Interviewer: Which surface of the target does the binder cover? The target is a death domain-containing protein from the sponge Amphimedon queenslandica, possibly one domain of it, and the binder is an 84-residue minibinder. These are the starting sequences.
Target: MDGKPDMPDLLDWLQELVDWQTFALFLPKMEKHFVAIIDKNKVGDIPAQKIAMYDKWLRVCPEANWGHVIKALEKAKEEELVKKVKKKLGVMESVDESTGMKKL
Starting binder, the first reference: SPYLTEEEQREAVYDILSRLHNAKQTLRRRPLSAREVRRFNRQVNDVFDAIREAVRAGRPVDARALTARIDRIERAIARALAAQ

A model of the two together, with the target as the first chain:
Amino acid sequence: MDGKPDMPDLLDWLQELVDWQTFALFLPKMEKHFVAIIDKNKVGDIPAQKIAMYDKWLRVCPEANWGHVIKALEKAKEEELVKKVKKKLGVMESVDESTGMKKL
Amino acid sequence: SPYLTEEEQREAVYDILSRLHNAKQTLRRRPLSAREVRRFNRQVNDVFDAIREAVRAGRPVDARALTARIDRIERAIARALAAQ
Repeated sequence: MDGKPDMPDLLDWLQELVDWQTFALFLPKMEKHFVAIIDKNKVGDIPAQKIAMYDKWLRVCPEANWGHVIKALEKAKEEELVKKVKKKLGVMESVDESTGMKKL
Repeated sequence: SPYLTEEEQREAVYDILSRLHNAKQTLRRRPLSAREVRRFNRQVNDVFDAIREAVRAGRPVDARALTARIDRIERAIARALAAQ
């Protein structure tokens, strides 16, 4: 949960996220005007909007981690995505535990 | 210029990721056989994995090569849909 999210994992793991605006407003350091600008600039292009939102978040929140993503998904009532992200992280943690040295 | 700046490379990678996302949505929503969906998903996932590996290794992404790969995947999906 304290691992750093990156763009390919955010976009791939959160494939089913459509209401990205609600999710984004629960992320630390994400302000309403950032969301409004992205929403206005890329109308109808959900993956471009999600990429712009993740990119902005990662730049304004250098301490961003998967715990922040999970909490925001919970607050946005994205229960299936919460399960998916936890499952993906659990697989990564199992691999790390077995080797003892590798970091994510 | 024939060389991409760091910003131009980021934009190219984001375009590829957007297209990969769209390809997965097409595979979820359109009437292809389960076998075709598995085959195309594997191809799309391979491109995601290539980007993921490069990012985690701190290496530049080969944007030209990956753009060519997603171009071919998109065309193959379109042909399979047209054959339905």

Designer: It covers a patch built from two stretches of the target. One runs from Asp6 to Glu16, mostly helix, and mixes greasy residues (Met7, Pro8, Leu11) with acids (Asp9, Asp12, Glu16). The other runs from Asp45 to Arg59, with Pro47, Lys50, Ile51 and Asp55 facing the binder. The binder's first two helices do the touching, while its third lies away from the target. Nothing here is measured at the bench: the structures are computed, and each effect is called from a structure prediction model's own score for the interface.

Interviewer: Take a variant with two changes, tyrosine in place of Arg10 on helix 1 and lysine in place of Arg56 on helix 2. Which direction would predicted binding move?

Designer: Downward, most likely, and by a large margin. In the reference, the binder's Arg10 only grazes the target's Asp55, while Arg56 forms a salt bridge with Asp9. With both changes, the model no longer settles on a docked arrangement it trusts, so there are no new contacts to read. Tyrosine gives up a positive charge near an acid, which may contribute, but the pair can't be separated here. The reference stays as it is.

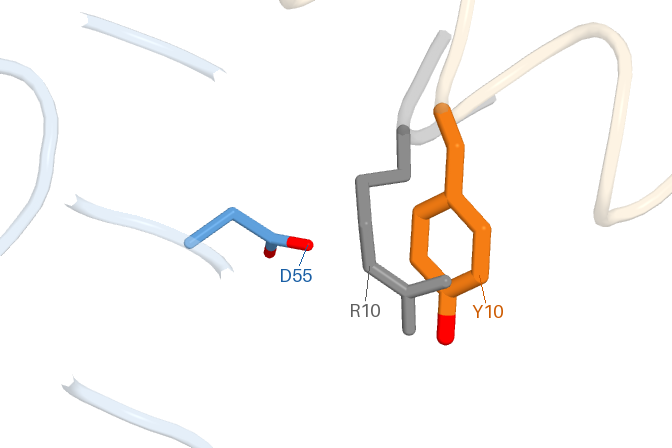
Tyrosine in place of the binder's Arg10, laid onto the earlier design's pose near the target's Asp55, with the old side chain gray, the new one orange and the target blue. Each close-up shows one of several predicted models, with close polar atoms joined by dashes; the text follows the consensus of the predictions, so the two can differ.

Interviewer: Assume phenylalanine in place of Leu17, on helix 1, is introduced. Is binding to the target predicted to drop?

Designer: Yes, it's predicted to drop, and heavily. The binder's Leu17 rests against the target's Met7 and Pro8. Phenylalanine is just as greasy, but the model loses its confident placement of the binder. The likelier problem is size: a ring may be too bulky for the space leucine fills. The change is not kept.

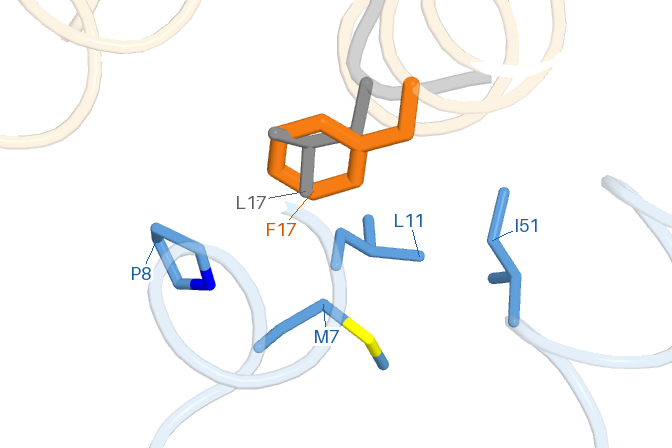
Phenylalanine in place of the binder's Leu17, with the target's Met7, Pro8, Leu11 and Ile51.

Interviewer: A basic question: what does a variant with methionine in place of Phe48 and valine in place of Arg56, both on helix 2, do to affinity for the target?

Designer: It reduces it greatly, by prediction. In the reference, the binder's Phe48 lies against the target's Asp12, and Arg56 pairs with the acid Asp9. The variant yields no docked structure worth trusting. Valine can't form a salt bridge and methionine lacks an aromatic ring, so either loss could matter; the result doesn't say which. The reference is unchanged.

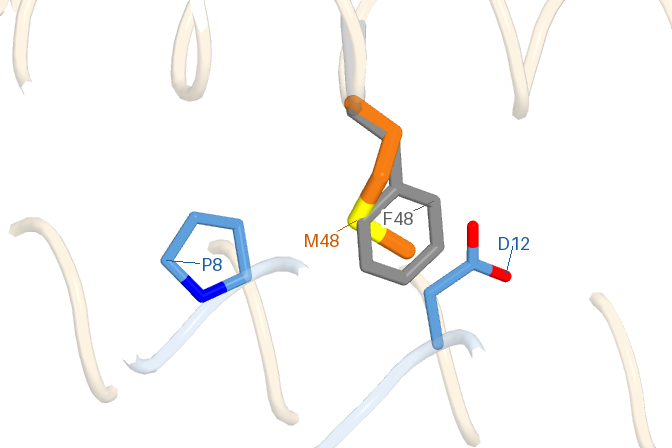
Methionine in place of the binder's Phe48, laid onto the earlier design's pose, with the target's Pro8 and Asp12.

Interviewer: Tell me what isoleucine in place of Arg28, on helix 1, together with aspartate in place of Phe48 does to affinity for the target.

Designer: It lowers it, and the predicted fall is large. The binder's Arg28 makes a salt bridge with the target's Glu16, which isoleucine can't do. Aspartate at 48 puts a negative charge where Phe48 meets the target's Asp12, and like charges repel. Both changes look unfavorable on paper, and the model finds no binding arrangement it stands behind. How the blame divides is unknown, and neither change is carried forward.

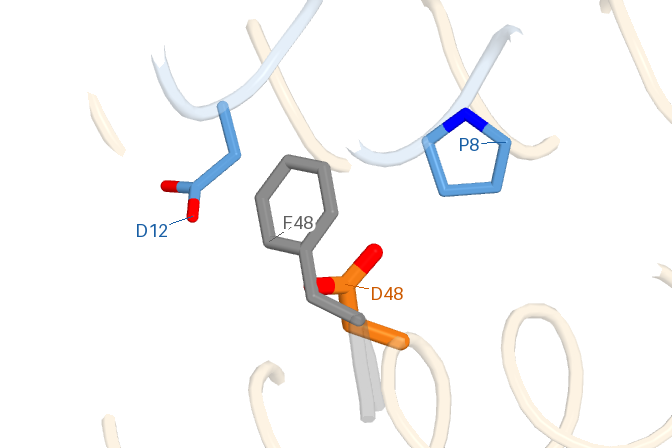
Aspartate in place of the binder's Phe48, with the target's Pro8 and Asp12.

Interviewer: Is valine in place of His21, in the middle of helix 1, a gain-of-affinity substitution?

Designer: No, it's predicted to reduce affinity, and by a lot. The binder's His21 is the busiest residue in the interface. It touches the target's Leu11, Gln15 and Pro47, its side chain hydrogen-bonds to Lys50 and to the backbone of Gln15, and its own backbone bonds to Gln15 as well. Valine keeps only Pro47. Nearby, the binder's Gln25 loses its hydrogen bond to Gln15's backbone and Lys24 stops touching Gln15, though Leu17 gains contact with Leu11. Valine has no polar group to replace those bonds, which probably explains much of the loss. His21 stays.

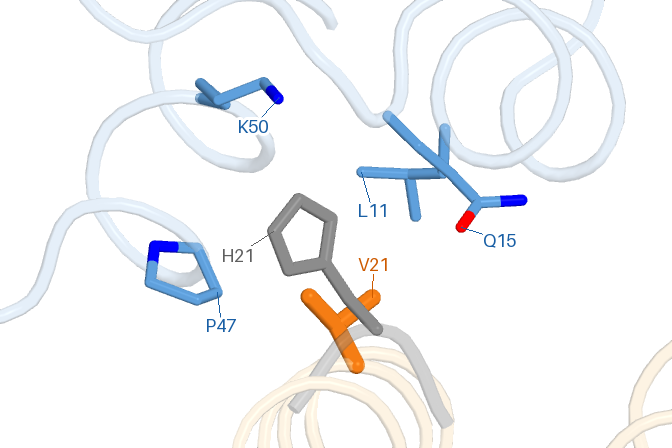
Valine in place of the binder's His21, with the target's Leu11, Gln15, Pro47 and Lys50.

Interviewer: Suppose the reference acquires threonine in place of Arg52, on helix 2. Which way would predicted binding go?

Designer: Down, most likely, and far down. The binder's Arg52 forms salt bridges with two target acids, Asp9 and Asp12. Threonine is short and uncharged, so it can't answer either one, and the predicted complex loses its confident pose. As a single change, this points directly at Arg52, which remains in the reference.

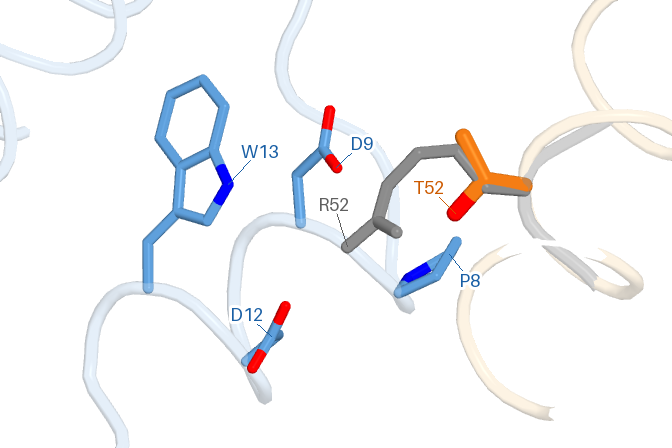
Threonine in place of the binder's Arg52, laid onto the earlier design's pose, with the target's Pro8, Asp9, Asp12 and Trp13.

Interviewer: Assume lysine replaces Leu17 and glutamine replaces Arg28, both on helix 1. Is a drop in binding predicted?

Designer: Yes, a steep one. Lysine puts a charge where the binder's Leu17 meets the greasy Met7 and Pro8 of the target, and glutamine gives up the charge that Arg28 uses to pair with Glu16. The model can't place this variant with any assurance. Either change could be responsible, and the reference keeps both original residues.

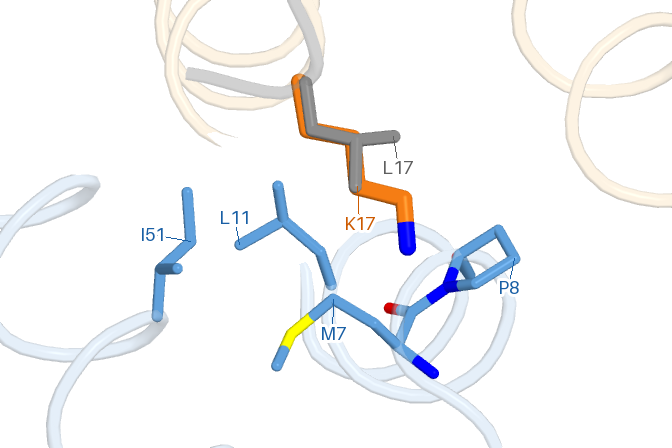
Lysine in place of the binder's Leu17, laid onto the earlier design's pose, with the target's Met7, Pro8, Leu11 and Ile51.

Interviewer: What does tryptophan in place of Tyr14, with isoleucine in place of Ser18, do to affinity for the target? Both sit on helix 1.

Designer: It leaves it about level, in the prediction. The binder's Tyr14 touches the target's Met7, Ile51 and Asp55 and hydrogen-bonds to Asp55. Tryptophan drops that bond and the Met7 contact but picks up Ala52. Ser18 makes only marginal contact, whereas isoleucine presses on Pro47, Ala48 and Ile51, and the binder's Leu17 reaches Leu11. The gains and losses may cancel. With no improvement, the reference stands.

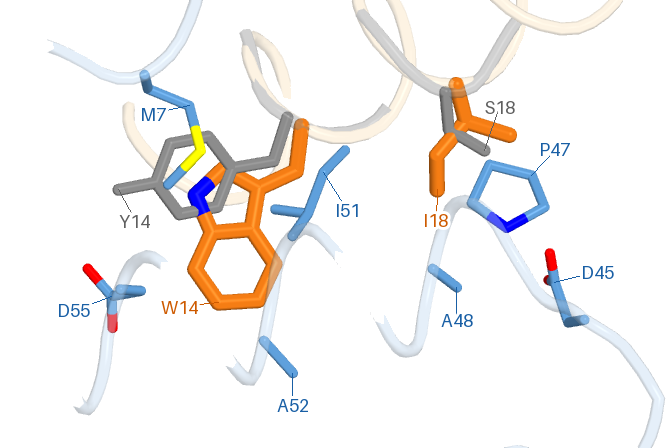
Tryptophan in place of the binder's Tyr14 and isoleucine in place of Ser18, with the target's Met7, Asp45, Pro47, Ala48, Ile51, Ala52 and Asp55.

Interviewer: Back to position 21. Tell me what alanine in place of His21 does to affinity for the target.

Designer: It lowers it, a clear predicted loss though not as severe as valine's. Alanine still touches the target's Leu11 and Pro47, but all of His21's hydrogen bonds are gone. So are the salt bridge from the binder's Lys24 to Asp12 and Gln25's bond to the backbone of Gln15. New contacts from Asn22 to Pro47 and from Arg28 to Gln15 don't make up for it. Like valine, alanine has no polar side chain, which fits both losses. Histidine stays in the reference.

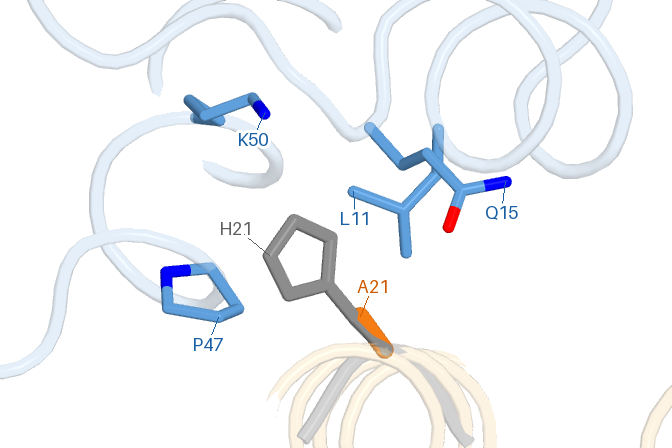
Alanine in place of the binder's His21, with the target's Leu11, Gln15, Pro47 and Lys50.

Interviewer: Is tryptophan in place of Asn22, next door on helix 1, a gain-of-affinity substitution?

Designer: No, affinity is predicted to fall, plainly but not drastically. The binder's Asn22 only brushes the target's Pro47, and tryptophan settles firmly against it. The contact improves while the prediction worsens, so the contacts don't explain the result. Tryptophan's bulk may carry a cost that they don't show. Asn22 is retained.

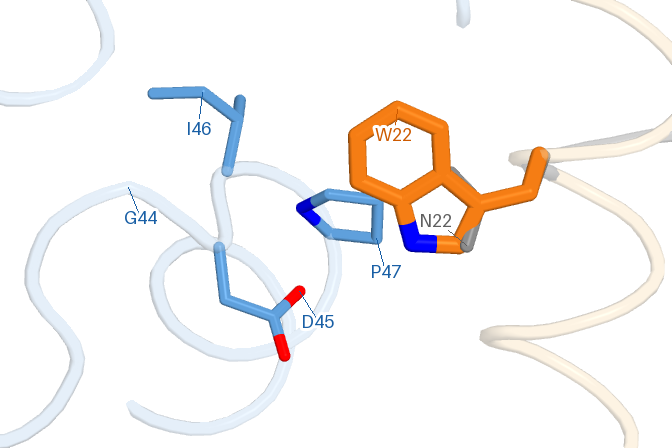
Tryptophan in place of the binder's Asn22, with the target's Gly44, Asp45, Ile46 and Pro47.

Interviewer: If the reference takes phenylalanine in place of Ser18, which direction would binding move?

Designer: Probably nowhere; the prediction stays flat. The binder's Ser18 has only slight contact with the target, while phenylalanine lies against Pro47, Ala48 and Ile51. That added greasy contact doesn't register as a gain, and the contacts don't say why. Serine stays.

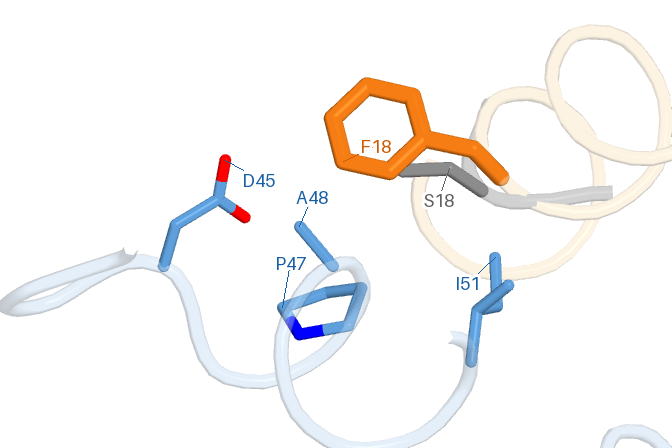
Phenylalanine in place of the binder's Ser18, with the target's Asp45, Pro47, Ala48 and Ile51.

Interviewer: Now lysine in place of Arg56 by itself. Is binding predicted to drop?

Designer: No, it's predicted to stay about level. The salt bridge from the binder's Arg56 to the target's Asp9 fades to a light touch on Asp6 and Asp9. Lysine keeps the positive charge, which may be enough here. It also recasts the first variant: this change alone doesn't reproduce that collapse, so suspicion shifts to tyrosine at 10 or to the combination. Arg56 remains in the reference.

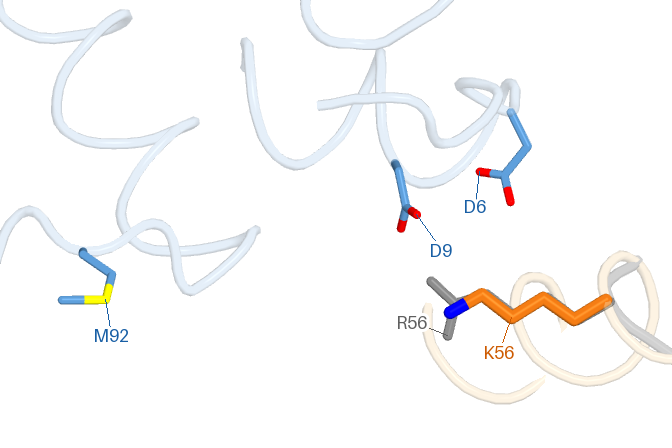
Lysine in place of the binder's Arg56, with the target's Asp6, Asp9 and Met92.

Interviewer: What does serine in place of Ala54, on helix 2, with valine in place of Ala63, on helix 3, do to affinity for the target?

Designer: It raises it, a clear gain in the prediction. Neither position has steady contact with the target before or after, so the contacts offer no explanation. An effect on the binder's own fold is possible but not shown, and the two changes can't be told apart. Both are carried forward, and the reference now has Ser54 and Val63.

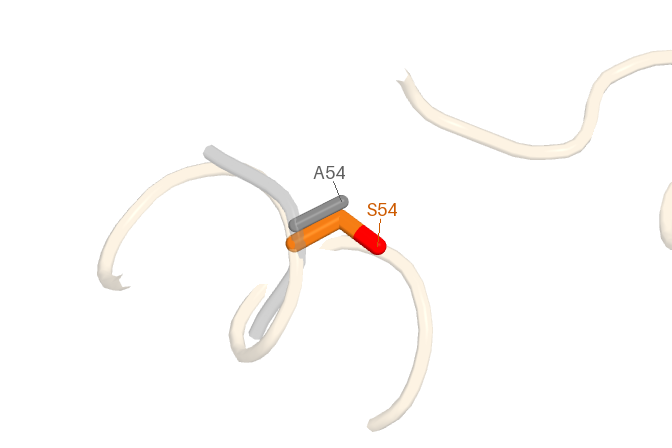
Serine in place of the binder's Ala54, with no target residue close enough to be drawn.

Interviewer: On that new reference, tell me what tyrosine in place of Val55, on helix 2, does to affinity.

Designer: It raises it, again by a clear predicted step. The binder's Val55 touches the target's Asp6; tyrosine keeps that contact and adds Pro8. A larger aromatic side chain covers more of this surface, and rings often sit well against proline, which probably helps. Tyr55 joins the reference.

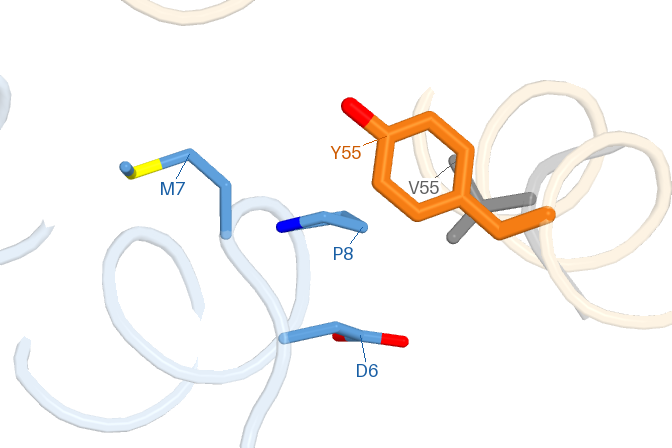
Tyrosine in place of the binder's Val55, with the target's Asp6, Met7 and Pro8.

Interviewer: Is alanine in place of Arg64, on helix 3, a gain-of-affinity substitution?

Designer: No, affinity is predicted to be essentially unchanged. Position 64 has no steady contact with the target with either residue, so a flat result is unsurprising. The reference keeps Arg64.

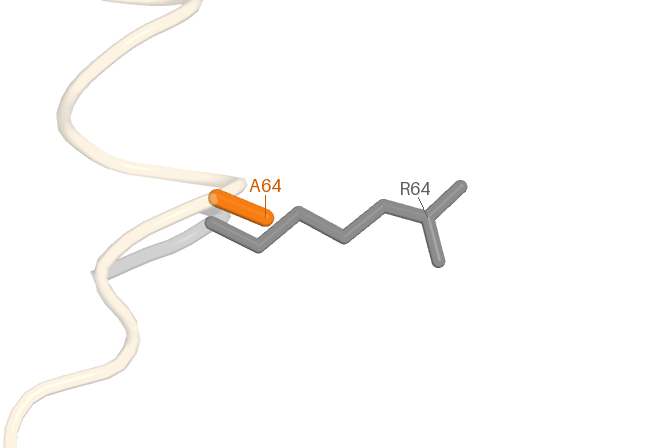
Alanine in place of the binder's Arg64, with no target residue close enough to be drawn.

Interviewer: Picture the reference with glutamate in place of Leu17. Which way does predicted binding go?

Designer: Down, most likely, and sharply. Glutamate still touches the target's Met7 and Pro8, as leucine does, and even adds Leu11, so counting contacts would mislead. The probable trouble is polarity: a negative charge is set against greasy neighbors. Leu17 stays.

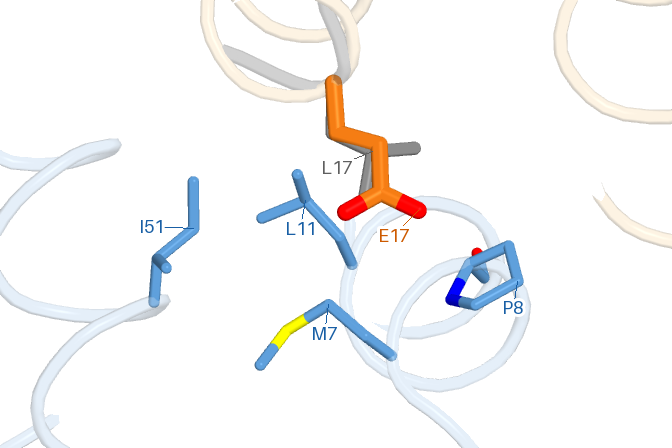
Glutamate in place of the binder's Leu17, with the target's Met7, Pro8, Leu11 and Ile51.

Interviewer: Assume tyrosine replaces Phe48 and arginine replaces Glu53, both on helix 2. Is binding predicted to drop?

Designer: No, it's predicted to rise, by a clear margin. Tyrosine touches the same target residues as phenylalanine, Pro8 and Asp12. Position 53 has no steady contact either way. The binder's Gln25 now bonds to Gln15's side chain instead of its backbone. Those shifts are too small to explain the gain, and the credit can't be divided. Both changes enter the reference.

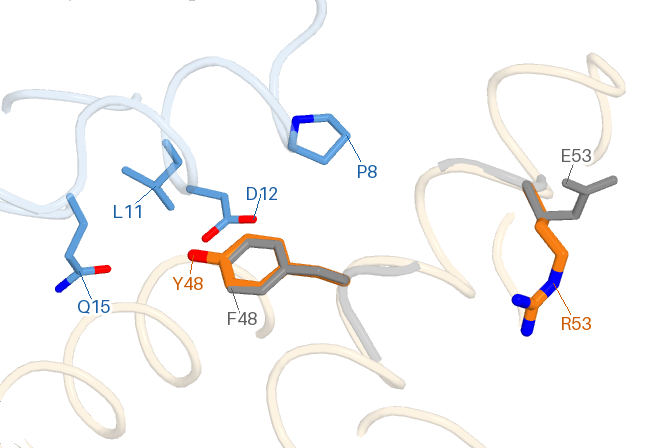
Tyrosine in place of the binder's Phe48 and arginine in place of Glu53, with the target's Pro8, Leu11, Asp12 and Gln15.

Interviewer: What does glutamine in place of Ser18, with leucine in place of Arg52, do to affinity for the target?

Designer: It cuts it severely, according to the prediction. In this reference, the binder's Arg52 touches the target's Pro8 and holds salt bridges with Asp9 and Asp12. Leucine could still offer greasy contact but no charge, and the model has no dependable pose for the variant. Threonine's failure at 52 makes the lost charge a reasonable suspect, though glutamine's share is unknown. Neither change is kept.

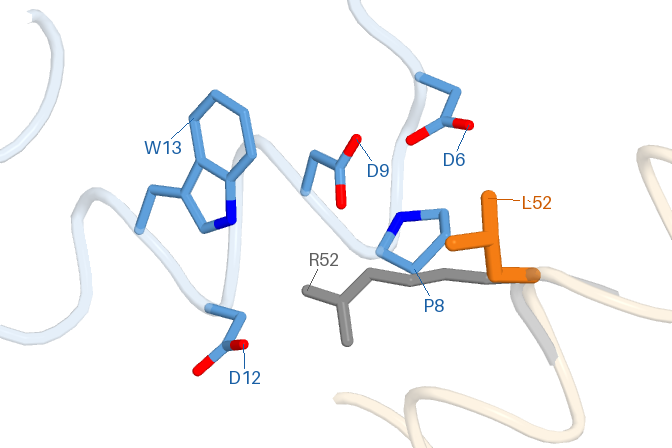
Leucine in place of the binder's Arg52, laid onto the earlier design's pose, with the target's Asp6, Pro8, Asp9, Asp12 and Trp13.

Interviewer: Which design is the overall best?

Designer: The last reference, which carries Tyr48, Arg53, Ser54, Tyr55 and Val63. It's predicted to be far better than the start, with a confident modelled interface, though whether it really binds is unknown.
Final binder: SPYLTEEEQREAVYDILSRLHNAKQTLRRRPLSAREVRRFNRQVNDVYDAIRRSYRAGRPVDVRALTARIDRIERAIARALAAQ

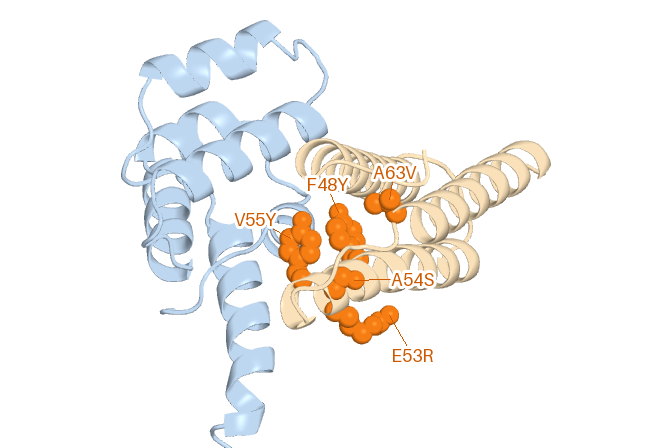
The whole final complex, with the target pale blue, the binder pale orange and the side chains that differ from the start shown as orange spheres.

Interviewer: So what does this target want from a binder?

Designer: The predictions favor greasy and aromatic contact framed by positive charge. On helix 1, position 17 wants leucine: phenylalanine and glutamate each fail alone, and lysine fails in company. Position 21 wants histidine, whose hydrogen bonds neither valine nor alanine replaces. Tyr14 bonds to the target's Asp55, yet tryptophan there, paired with isoleucine at 18, holds level.

On helix 2, position 52 wants arginine to face the target's Asp9 and Asp12. Position 55 favors tyrosine over valine. Position 48 seems to prefer an aromatic residue, but every change there came with a partner, so that lesson is tentative. At 56, lysine serves about as well as arginine. Lys24, Gln25 and Ile51 also make contact in the final model, but no variant tests them.

As for what to avoid, the predictions count against negative charge at 17 and, less certainly, at 48, and against losing the positive charge at 52. They also warn against adding bulk merely to gain contact: tryptophan at 22 hurts, and phenylalanine at 18 brings nothing. Finally, positions away from the target deserve attention, since serine at 54 with valine at 63 helps without touching it, for reasons the contacts don't reveal.